# Substitutions in a minibinder against a Helicobacter family 8 glycosyltransferase

The surface of interest on this Helicobacter glycosyltransferase family 8 protein is formed mainly by its C-terminal helices and nearby loops. It is rich in leucines and aromatic rings, with lysines scattered among them. The binder is a 63-residue hairpin of two helices. All structures and binding effects described here come from computation, not measurement.

Target sequence: MDTKSLTTNEINTSRYPNLPITFHLLHDTLQKKTKHKLQSLETTLNAIYPCTIAFHPLSQKEFENLAPWGESGPNWTAYFRLKIGDVLDSHIARCVYLDTDILVLKDIRELFMMDIGDKAIGASRDINIAGVDIVRDGLVDAQEYCNSGILLIDLAKWRTKPFEDIQTFTYMQLPDQDFINFIFKGEIHILPCKWNFIWRHPSRLDFNAKEAYEKNHQIVYPCTYSREEFQDALKNPAIVHLCGGYKPWEKVNWAKKGKPIFNKHPYDKDWWRVAQRNVFYLQILYPYLKRSLNITLSQYAKAYIPGLYPFLRKLKHLLKG

Starting binder: SRELERMLKLTLAMIEILEEIIRARERRGGGRAEEHIRFFRRILRELERLARMLEREIRRERQ

Here is the predicted structure of the unmutated complex.
């Protein structure tokens, strides 16, 4: 079952009173229990701030001839963002698209109200463009190649674009992202790094490099941002984008020899603090703890505690169940 | 719900097994036993917290 979870945002500022928020959920299959929980959340949130959750079922089948994207297996839900103009009512003039692997730390209405002039979308540059063929081949300017995980959208201009052309599009390294950069070439208002902050460990970034290179058996990537802008966004992000294997709910390395080995994202604790208020917190926490225990069993208990093997086998059998 | 009750049952089973693992590690000893036991006890505390949260949610749904 493929679903995009509702992103929970705290919007408590009085700066934008009476600006109601509609959460448009683009989803494939959605269990009745999950939908009921989201409808209950809608009621709870409406007591605090005017909001609605609108459900837009979409099928991955329309996109299955395209390159999949997914760390856990083939997945075509990234292409659902291309349907925004079709599923939103024609009178809606503007929206903000958000990937689900984010942490919103500033009032989202600040982004929504941003002036993008005559541009069709607002987006932030991707953290790194090394090895991006569409940029190498000159079809998209290196200074304008953006990450598609956060988009401020002028829907009138968005709806004029030939989204069906993705069916013959040949650049599929970053599937939906390469296509969006191509069809909106010259029409993107570049947002500051802080509105789509993608963190990488400092040992994996080089602010002065033009190409990726290997150092100490690790790939080091050029950064598209200046050191100053990157460090400002690290200190004061508006939206943290948890892509590239840095997801707090997946990042558990209980480590070889009983020591944790992990690249700790600077905002892991903030993510979990917000997640504790989520109506699906137990559905997030349970798999996380289950996987944590399984990793512990796989990596070091067998190697160092052979007298525990009968208990470990019993636990691994339970965890498979 | 059946999902929440299944999650609780499995969580309680994980707690029980982890307690057995901790006791066995204590009996074995060795130079790194204290470090490993602290690590396992951190996980145990999180599982115990999860179990209490599941119990509360199940009770809430029955009301």
């Amino acid at each position: 079952m493929d679903t995009k979870s509702l992103t929970t945002n705290e919007i408590n500022t009085s700066r934008y009173p009476n600006l109601p928020i509609t959460f448009h959920l683009l989803h494939d299959t959605l269990q009745k229990k999950t939908k009921h929980k989201l409808q209950s959340l809608e009621t709870t949130l409406n007591a605090i701030y005017p909001c609605t959750i609108a459900f837009h079922p979409l099928s991955q089948k329309e996109f299955e001839n395209l390159a999949p994207w997914g760390e856990s297996g083939p997945n075509w839900t990234a292409y659902f963002r291309l349907k925004i103009g079709d599923v939103l009512d024609s009178h809606i003039a503007r929206c903000v698209y958000l990937d689900t692997d984010i942490l919103v730390l500033k009032d989202i209405r600040e982004l929504f109200m941003m002036d993008i002039g005559d541009k069709a979308i607002g987006a932030s540059r991707d953290i790194n463009i090394a090895g991006v063929d569409i940029v190498r081949d000159g079809l998209v300017d290196a200074q304008e190649y953006c990450n598609s995980g956060i988009l401020l959208i002028d829907l009138a201009k968005w709806r004029t674009k030939p989204f069906e052309d993705i069916q013959t599009f040949t650049y599929m390294q970053l599937p939906d992202q390469d296509f969006i950069n191509f069809i909106f070439k010259g029409e993107i208002h570049i947002l500051p790094c802080k509105w789509n902050f993608i963190w990488r460990h400092p040992s994996r970034l080089d602010f002065n490099a033009k190409e990726a290179y290997e150092k100490n058996h690790q790939i080091v990537y050029p950064c598209t941002y200046s050191r100053e802008e990157f460090q400002d966004a690290l200190k004061n992000p508006a939206i943290v984008h948890l892509c590239g294997g840095y997801k707090p709910w997946e990042k558990v390395n209980w480590a070889k020899k009983g020591k944790p080995i992990f690249n700790k994202h600077p905002y892991d604790k903030d993510w979990w603090r917000v997640a504790q208020r989520n109506v699906f917190y137990l559905q997030i926490l349970y798999p996380y703890l289950k996987r944590s225990l399984n990793i512990t069993l796989s990596q070091y208990a067998k190697a160092y505690i052979p007298g525990l093997y009968p208990f470990l086998r019993k636990l691994k059998h339970l965890l498979k169940g | 719900s059946r999902e929440l009750e299944r999650m609780l049952k499995l969580t309680l089973a994980m707690i029980e097994i982890l307690e057995e693992i901790i006791r066995a590690r204590e009996r074995r000893g060795g130079g790194r036993a204290e470090e490993h036991i602290r690590f396992f006890r951190r996980i145990l505390r999180e599982l115990e917290r999860l179990a209490r949260m599941l119990e509360r949610e199940i009770r809430r749904e029955r009301q």

Each variant is built on and compared with the best design so far, called the reference. Substitutions always refer to the binder. The first reference is the starting design, which cannot be placed on the target with confidence.

## 1. E3Q+L50W

The predicted effect of E3Q+L50W on affinity is detrimental. The pair removes a charge early in helix 1 and puts a bulky indole on helix 2. Neither this variant nor the reference has a reliable pose, so contacts cannot explain the decline.

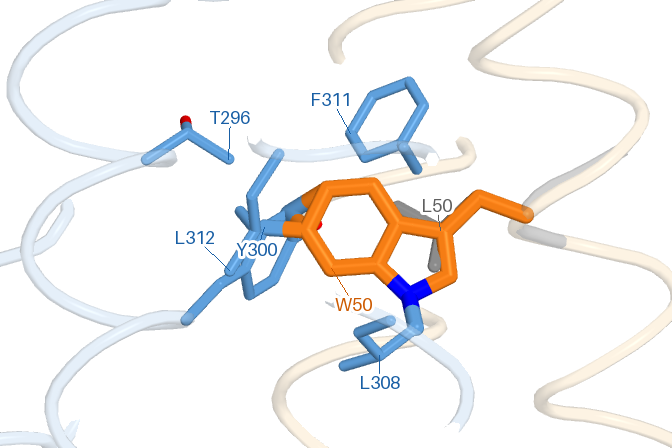
L50W with target Thr296, Tyr300, Leu308 and Phe311, the old binder laid onto the new pose; the old side chain is gray, the new one orange and the target residues blue. Only one of the repeated predictions is pictured each time, with dashes for its possible hydrogen bonds; the description keeps to bonds found in a majority of the models.

## 2. M7L+I17T+H36Q

Modelling places M7L+I17T+H36Q below the reference. On helix 1, a methionine becomes branched and an isoleucine becomes smaller and more polar, while helix 2 trades an imidazole for an amide. The placement is still too uncertain to interpret.

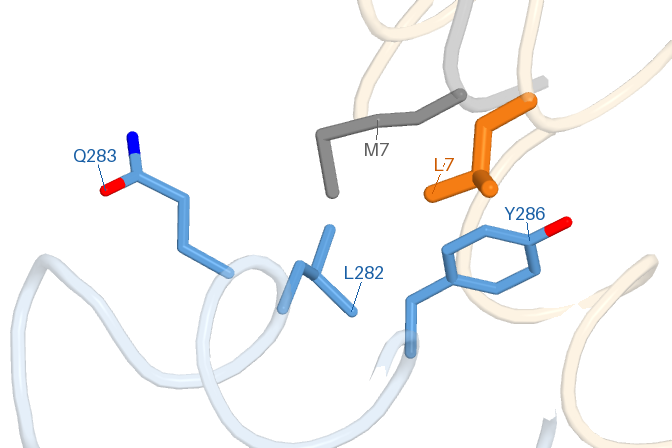
M7L beside target Leu282, Gln283 and Tyr286.

## 3. L10T+A24W

For the binder carrying L10T+A24W, predicted association is strongly favored over the reference, and a well-defined pose appears. Binder Thr10 rests against target Tyr286 and Leu318. Further along helix 1, Trp24 lies across target Ile305, Gly307, Leu308 and Phe311.

Glycine leaves room for a broad ring, and the surrounding nonpolar side chains offer far more surface than an alanine could cover. That makes the tryptophan a plausible anchor, although this variant does not separate it from the threonine. Both substitutions are carried forward.

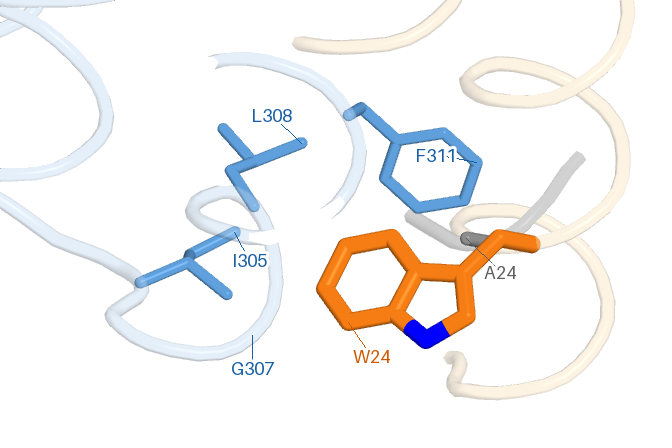
A24W among target Ile305, Gly307, Leu308 and Phe311.

## 4. T10I+W24K+L50F

The binder next receives T10I+W24K+L50F, and computed binding declines steeply. Ile10 keeps the threonine's partners, and Phe50 adds target Leu282 to the leucine's contacts with Leu285, Tyr286 and Leu289. Lys24, however, retains only target Phe311, and binder His36 loses its hydrogen bond to target Tyr300. Replacing a ring with a charged chain on a nonpolar patch is a likely contributor.

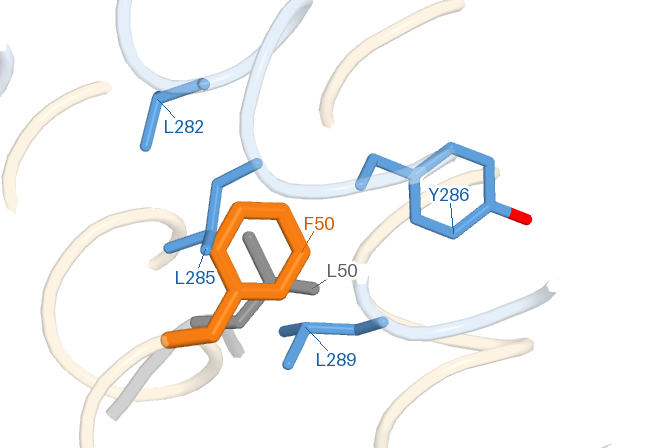
L50F with target Leu282, Leu285, Tyr286 and Leu289.

## 5. M7V

The expected effect of M7V on affinity is strongly detrimental. Both side chains touch target Tyr286, and binder Met14 now reaches that ring too, so the contacts do not account for the loss. Valine is short, β-branched and a poorer helix former, and may fit less well than flexible methionine.

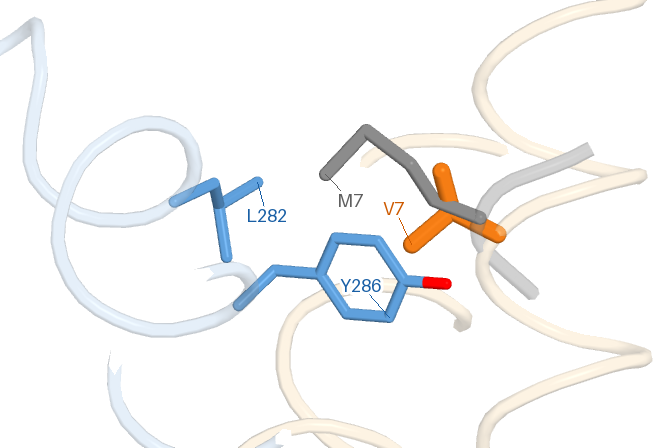
M7V next to target Leu282 and Tyr286.

## 6. H36W

The calculation ranks H36W above the reference. Binder His36 hydrogen-bonds to target Tyr300 and lies against Tyr300 and Tyr304. Tryptophan gives up the bond and Tyr304, spanning target Tyr300 and Trp254 instead, while binder Arg25 takes over hydrogen bonding to Tyr300.

Binder Leu18 and Phe40 gain target Leu293 and Thr296, respectively, as binder Ile43 leaves Trp254. The benefit may come from this wider repacking as well as from the larger ring. H36W joins the reference.

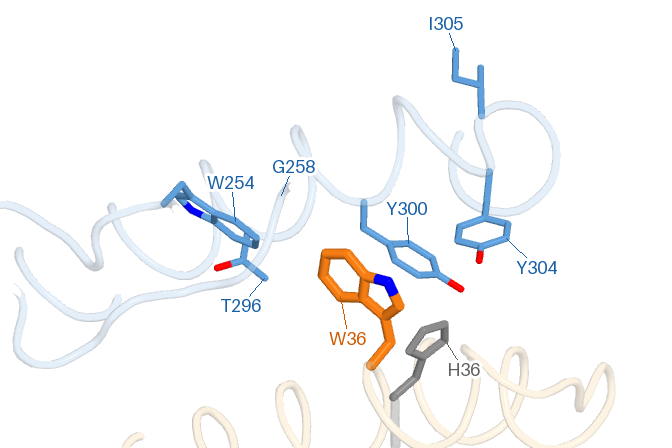
H36W with target Trp254, Thr296, Tyr300 and Tyr304.

## 7. F39L+L50M

With F39L+L50M, modelled association is strongly disfavored. Binder Phe39 fits among target Trp254, Pro260, Phe262 and Thr296, whereas leucine only grazes Thr296. Neighboring binder residues also let go, Trp36 of Trp254 and Phe40 of Thr296. Since Met50 keeps the leucine's partners, the missing ring at 39 is the more likely cause.

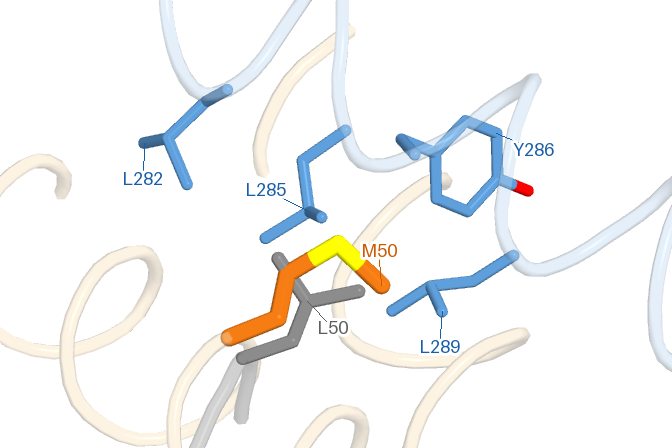
L50M against target Leu282, Leu285, Tyr286 and Leu289.

## 8. M7I+L18M+R49W

Introducing M7I+L18M+R49W brings a large predicted decline. In the reference, Met7 meets target Tyr286, Leu18 meets Leu293, and Arg49 hydrogen-bonds to Tyr281. The variant has no trustworthy pose for comparison. Another β-branched residue at 7 recalls M7V, but any of these substitutions could be responsible.

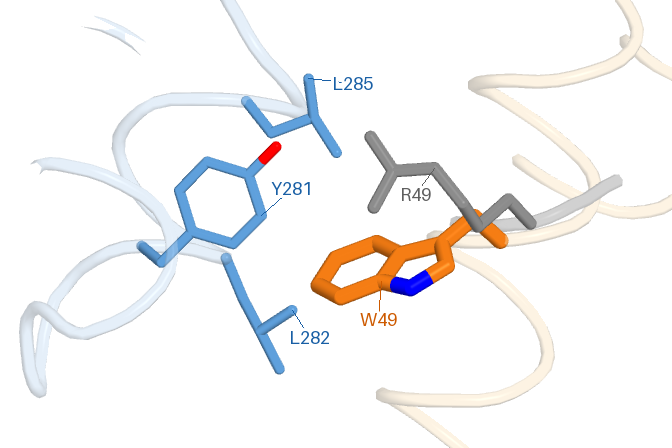
R49W near target Tyr281, Leu282 and Leu285.

## 9. T11V+W24T+R42V

The computed effect of T11V+W24T+R42V on affinity is detrimental. Val11 sits more firmly on target Tyr286, Val42 keeps target Phe262, and binder Arg32 gains a hydrogen bond to Tyr304. Thr24, though, has no lasting contact where tryptophan covers target Gly307 and Leu308, and binder Glu20 loses its salt bridge to Lys314. These losses appear to outweigh the gains.

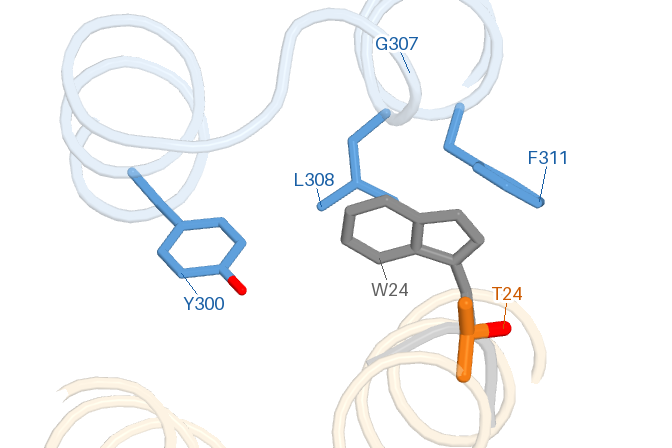
W24T with target Tyr300, Gly307, Leu308 and Phe311.

## 10. S1D+I21M+R25K

Prediction puts S1D+I21M+R25K far below the reference. Position 1 makes no persistent contact either way, and Met21 meets the same target residues as isoleucine: Leu297, Leu308 and Phe311. Binder Arg25 hydrogen-bonds to target Tyr300 and lies along Tyr300 and Tyr304, whereas lysine merely brushes Tyr300 and Ile305. Both that loss and the extra flexibility at 21 could contribute.

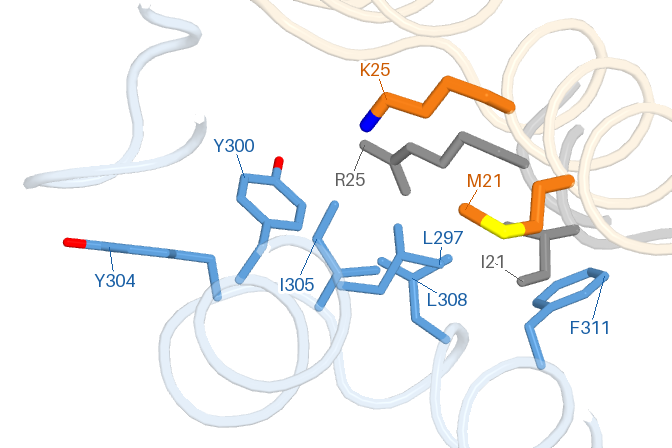
I21M and R25K with target Leu297, Tyr300, Tyr304, Ile305, Leu308 and Phe311.

## 11. R25L+E34R+W36H

For R25L+E34R+W36H, association is predicted to be favored over the reference. The restored His36 leaves target Trp254, hydrogen-bonds to Tyr300 again, and nestles against Tyr300, Tyr304 and Ile305. Leu25 gives up the arginine's tyrosine contacts and only skims target Ile305, while position 34 still has no stable partner. Binder Glu3 gains a salt bridge to target Lys33, and binder Phe39 reaches Tyr300.

Since histidine ranks below tryptophan when Arg25 is present, the preference at 36 may depend on its neighbors, or the other substitutions may outweigh a cost. All three are carried forward.

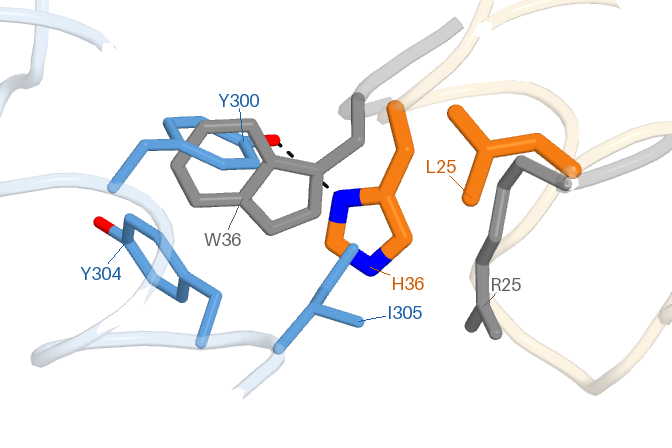
W36H and R25L with target Tyr300, Tyr304 and Ile305, the old binder laid onto the new pose.

## 12. L50Y

The single substitution L50Y gives a decline in modelled binding. Tyrosine keeps target Leu285, Tyr286 and Leu289, adds Leu282 and hydrogen-bonds to its backbone. Binder Thr10 also gains a hydrogen bond to Tyr286. The contacts alone would suggest an improvement, so perhaps crowding, or stripping water from the hydroxyl, costs more than the new bonds return.

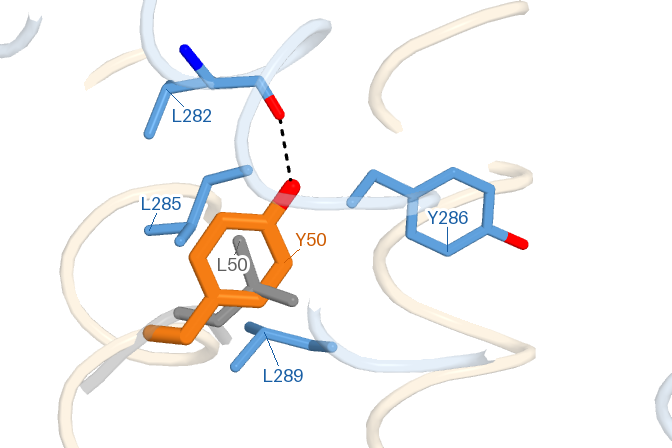
L50Y among target Leu282, Leu285, Tyr286 and Leu289.

## 13. R28W+H36Y+F39Y

The predicted effect of R28W+H36Y+F39Y is severely detrimental. Trp28 loses the arginine's light touch on target Ile305. Tyr36 keeps the histidine's neighbors but not its hydrogen bond. Tyr39 meets target Pro260 in place of Trp254, Ala255, Thr296 and Tyr300, suggesting that the hydroxyl displaces the ring. Binder Ile17 also loses target Leu315, so the cost may be spread over both helices.

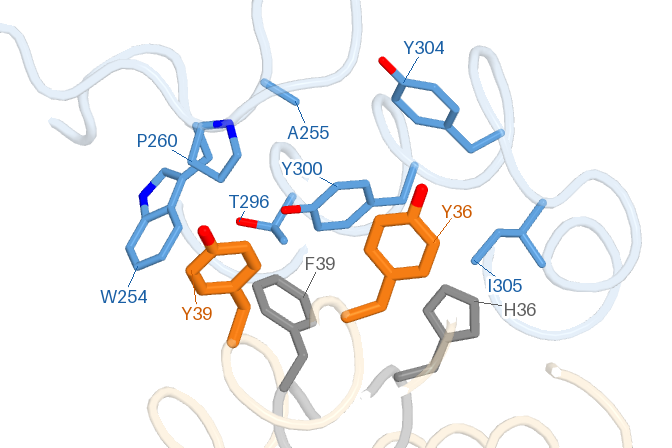
H36Y and F39Y with target Trp254, Pro260, Thr296, Tyr300 and Tyr304.

## 14. T10Y+L18I+F40S

Modelling places T10Y+L18I+F40S about level with the reference, which is retained. Tyr10 keeps target Tyr286 but not Leu318, and Ile18 still meets Leu293. Ser40 exchanges the phenylalanine's packing against target Leu297, Tyr300 and Leu308 for a hydrogen bond to Tyr300.

Binder Met14, Ile21 and Trp24 pick up target Tyr286, Tyr300 and Tyr304, respectively. This may offset the missing ring and other losses, including the salt bridge to target Lys33.

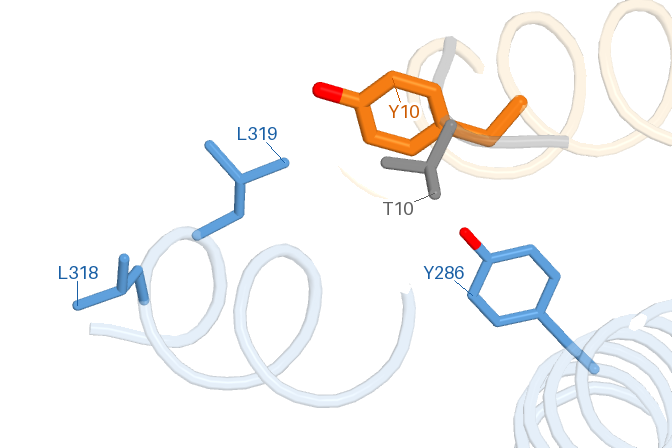
T10Y beside target Tyr286, Leu318 and Leu319.

## 15. W24R+H36L

With W24R+H36L, computed association is heavily disfavored. Arg24 reaches target Leu308 and Phe311 but not Ile305 or Gly307. Leu36 touches only target Tyr300, and its side chain cannot hydrogen-bond. Contacts shift along helix 1, and binder Glu20 loses its salt bridge to Lys314. Removing both rings probably loosens this end of the interface.

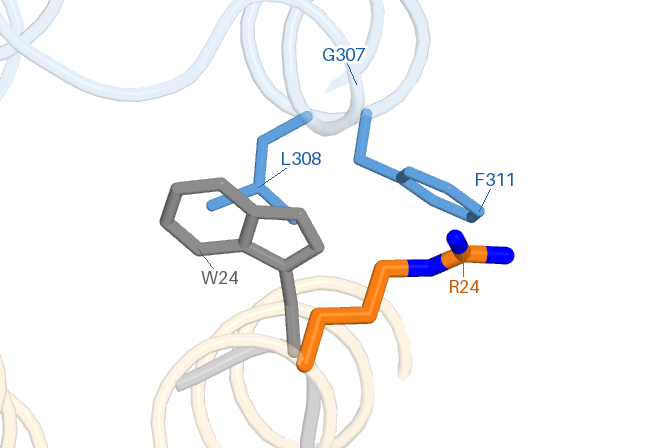
W24R with target Gly307, Leu308 and Phe311, the old binder laid onto the new pose.

## 16. W24T+H36W+L50V

The binder receives W24T+H36W+L50V, and predicted binding falls sharply. Thr24 retains only target Leu308, and Val50 only Leu285. Trp36 again spans target Trp254 and Tyr300 without a hydrogen bond. Binder Thr10 loses its packing and Glu20 its salt bridge. Because H36W alone is favorable in an earlier background, the smaller side chains at 24 and 50 are the stronger suspects.

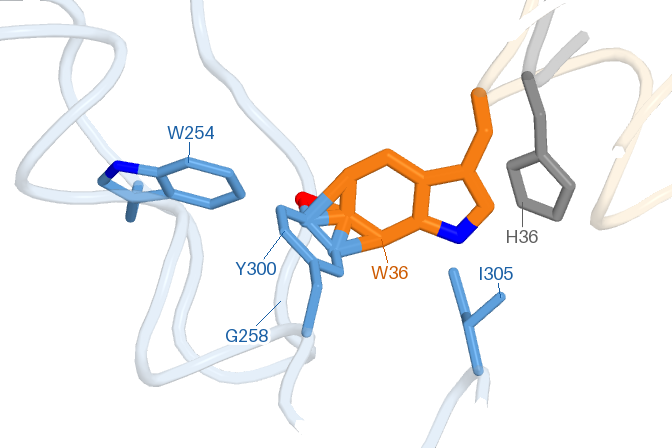
H36W with target Trp254, Gly258, Tyr300 and Ile305, the old binder laid onto the new pose.

## The best design and what the target favors

Variant 11 is the best of the series, differing from the start by L10T+A24W+R25L+E34R. Its predicted binding is far better than the starting design's, and its interface is modelled with confidence.

Final binder: SRELERMLKTTLAMIEILEEIIRWLERRGGGRAREHIRFFRRILRELERLARMLEREIRRERQ

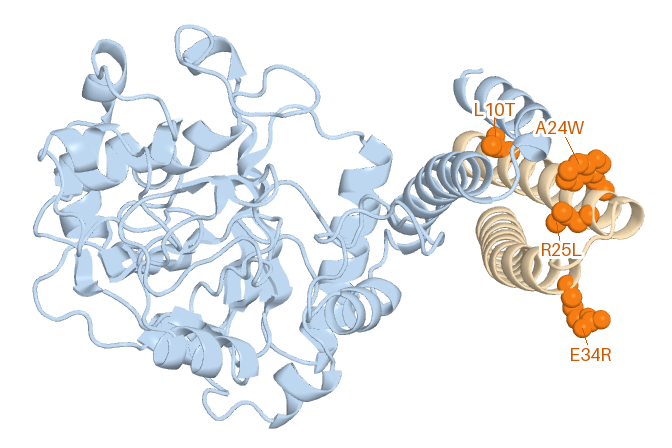
The whole final complex, with the target pale blue, the binder pale orange and the side chains that differ from the start as orange spheres.

On helix 1, the predictions favor tryptophan at 24, covering target Ile305, Gly307, Leu308 and Phe311, and methionine at 7, against target Leu282 and Tyr286. Between them, binder Thr10, Met14, Ile17, Leu18 and Ile21 form a largely nonpolar stripe. Binder Glu3 and Glu20 flank it, pairing with target Lys33 and Lys314.

On helix 2, they favor phenylalanine at 39, beside target Trp254 and Thr296, and leucine at 50, against target Leu285, Tyr286 and Leu289. Position 36 suits histidine or, in at least one background, tryptophan. In either case the preferred designs give target Tyr300 a hydrogen-bond partner. Binder positions 10, 18 and 40 appear more tolerant, at least when changed together.

The substitutions most clearly disfavored are valine at 7 and tyrosine at 50, each tested alone. Small or charged residues at 24, and leucine or tyrosine at 39, also look best avoided, though that evidence comes from combined substitutions. Across this surface, the predictions seem to reward a close nonpolar fit more than extra bulk or added contacts.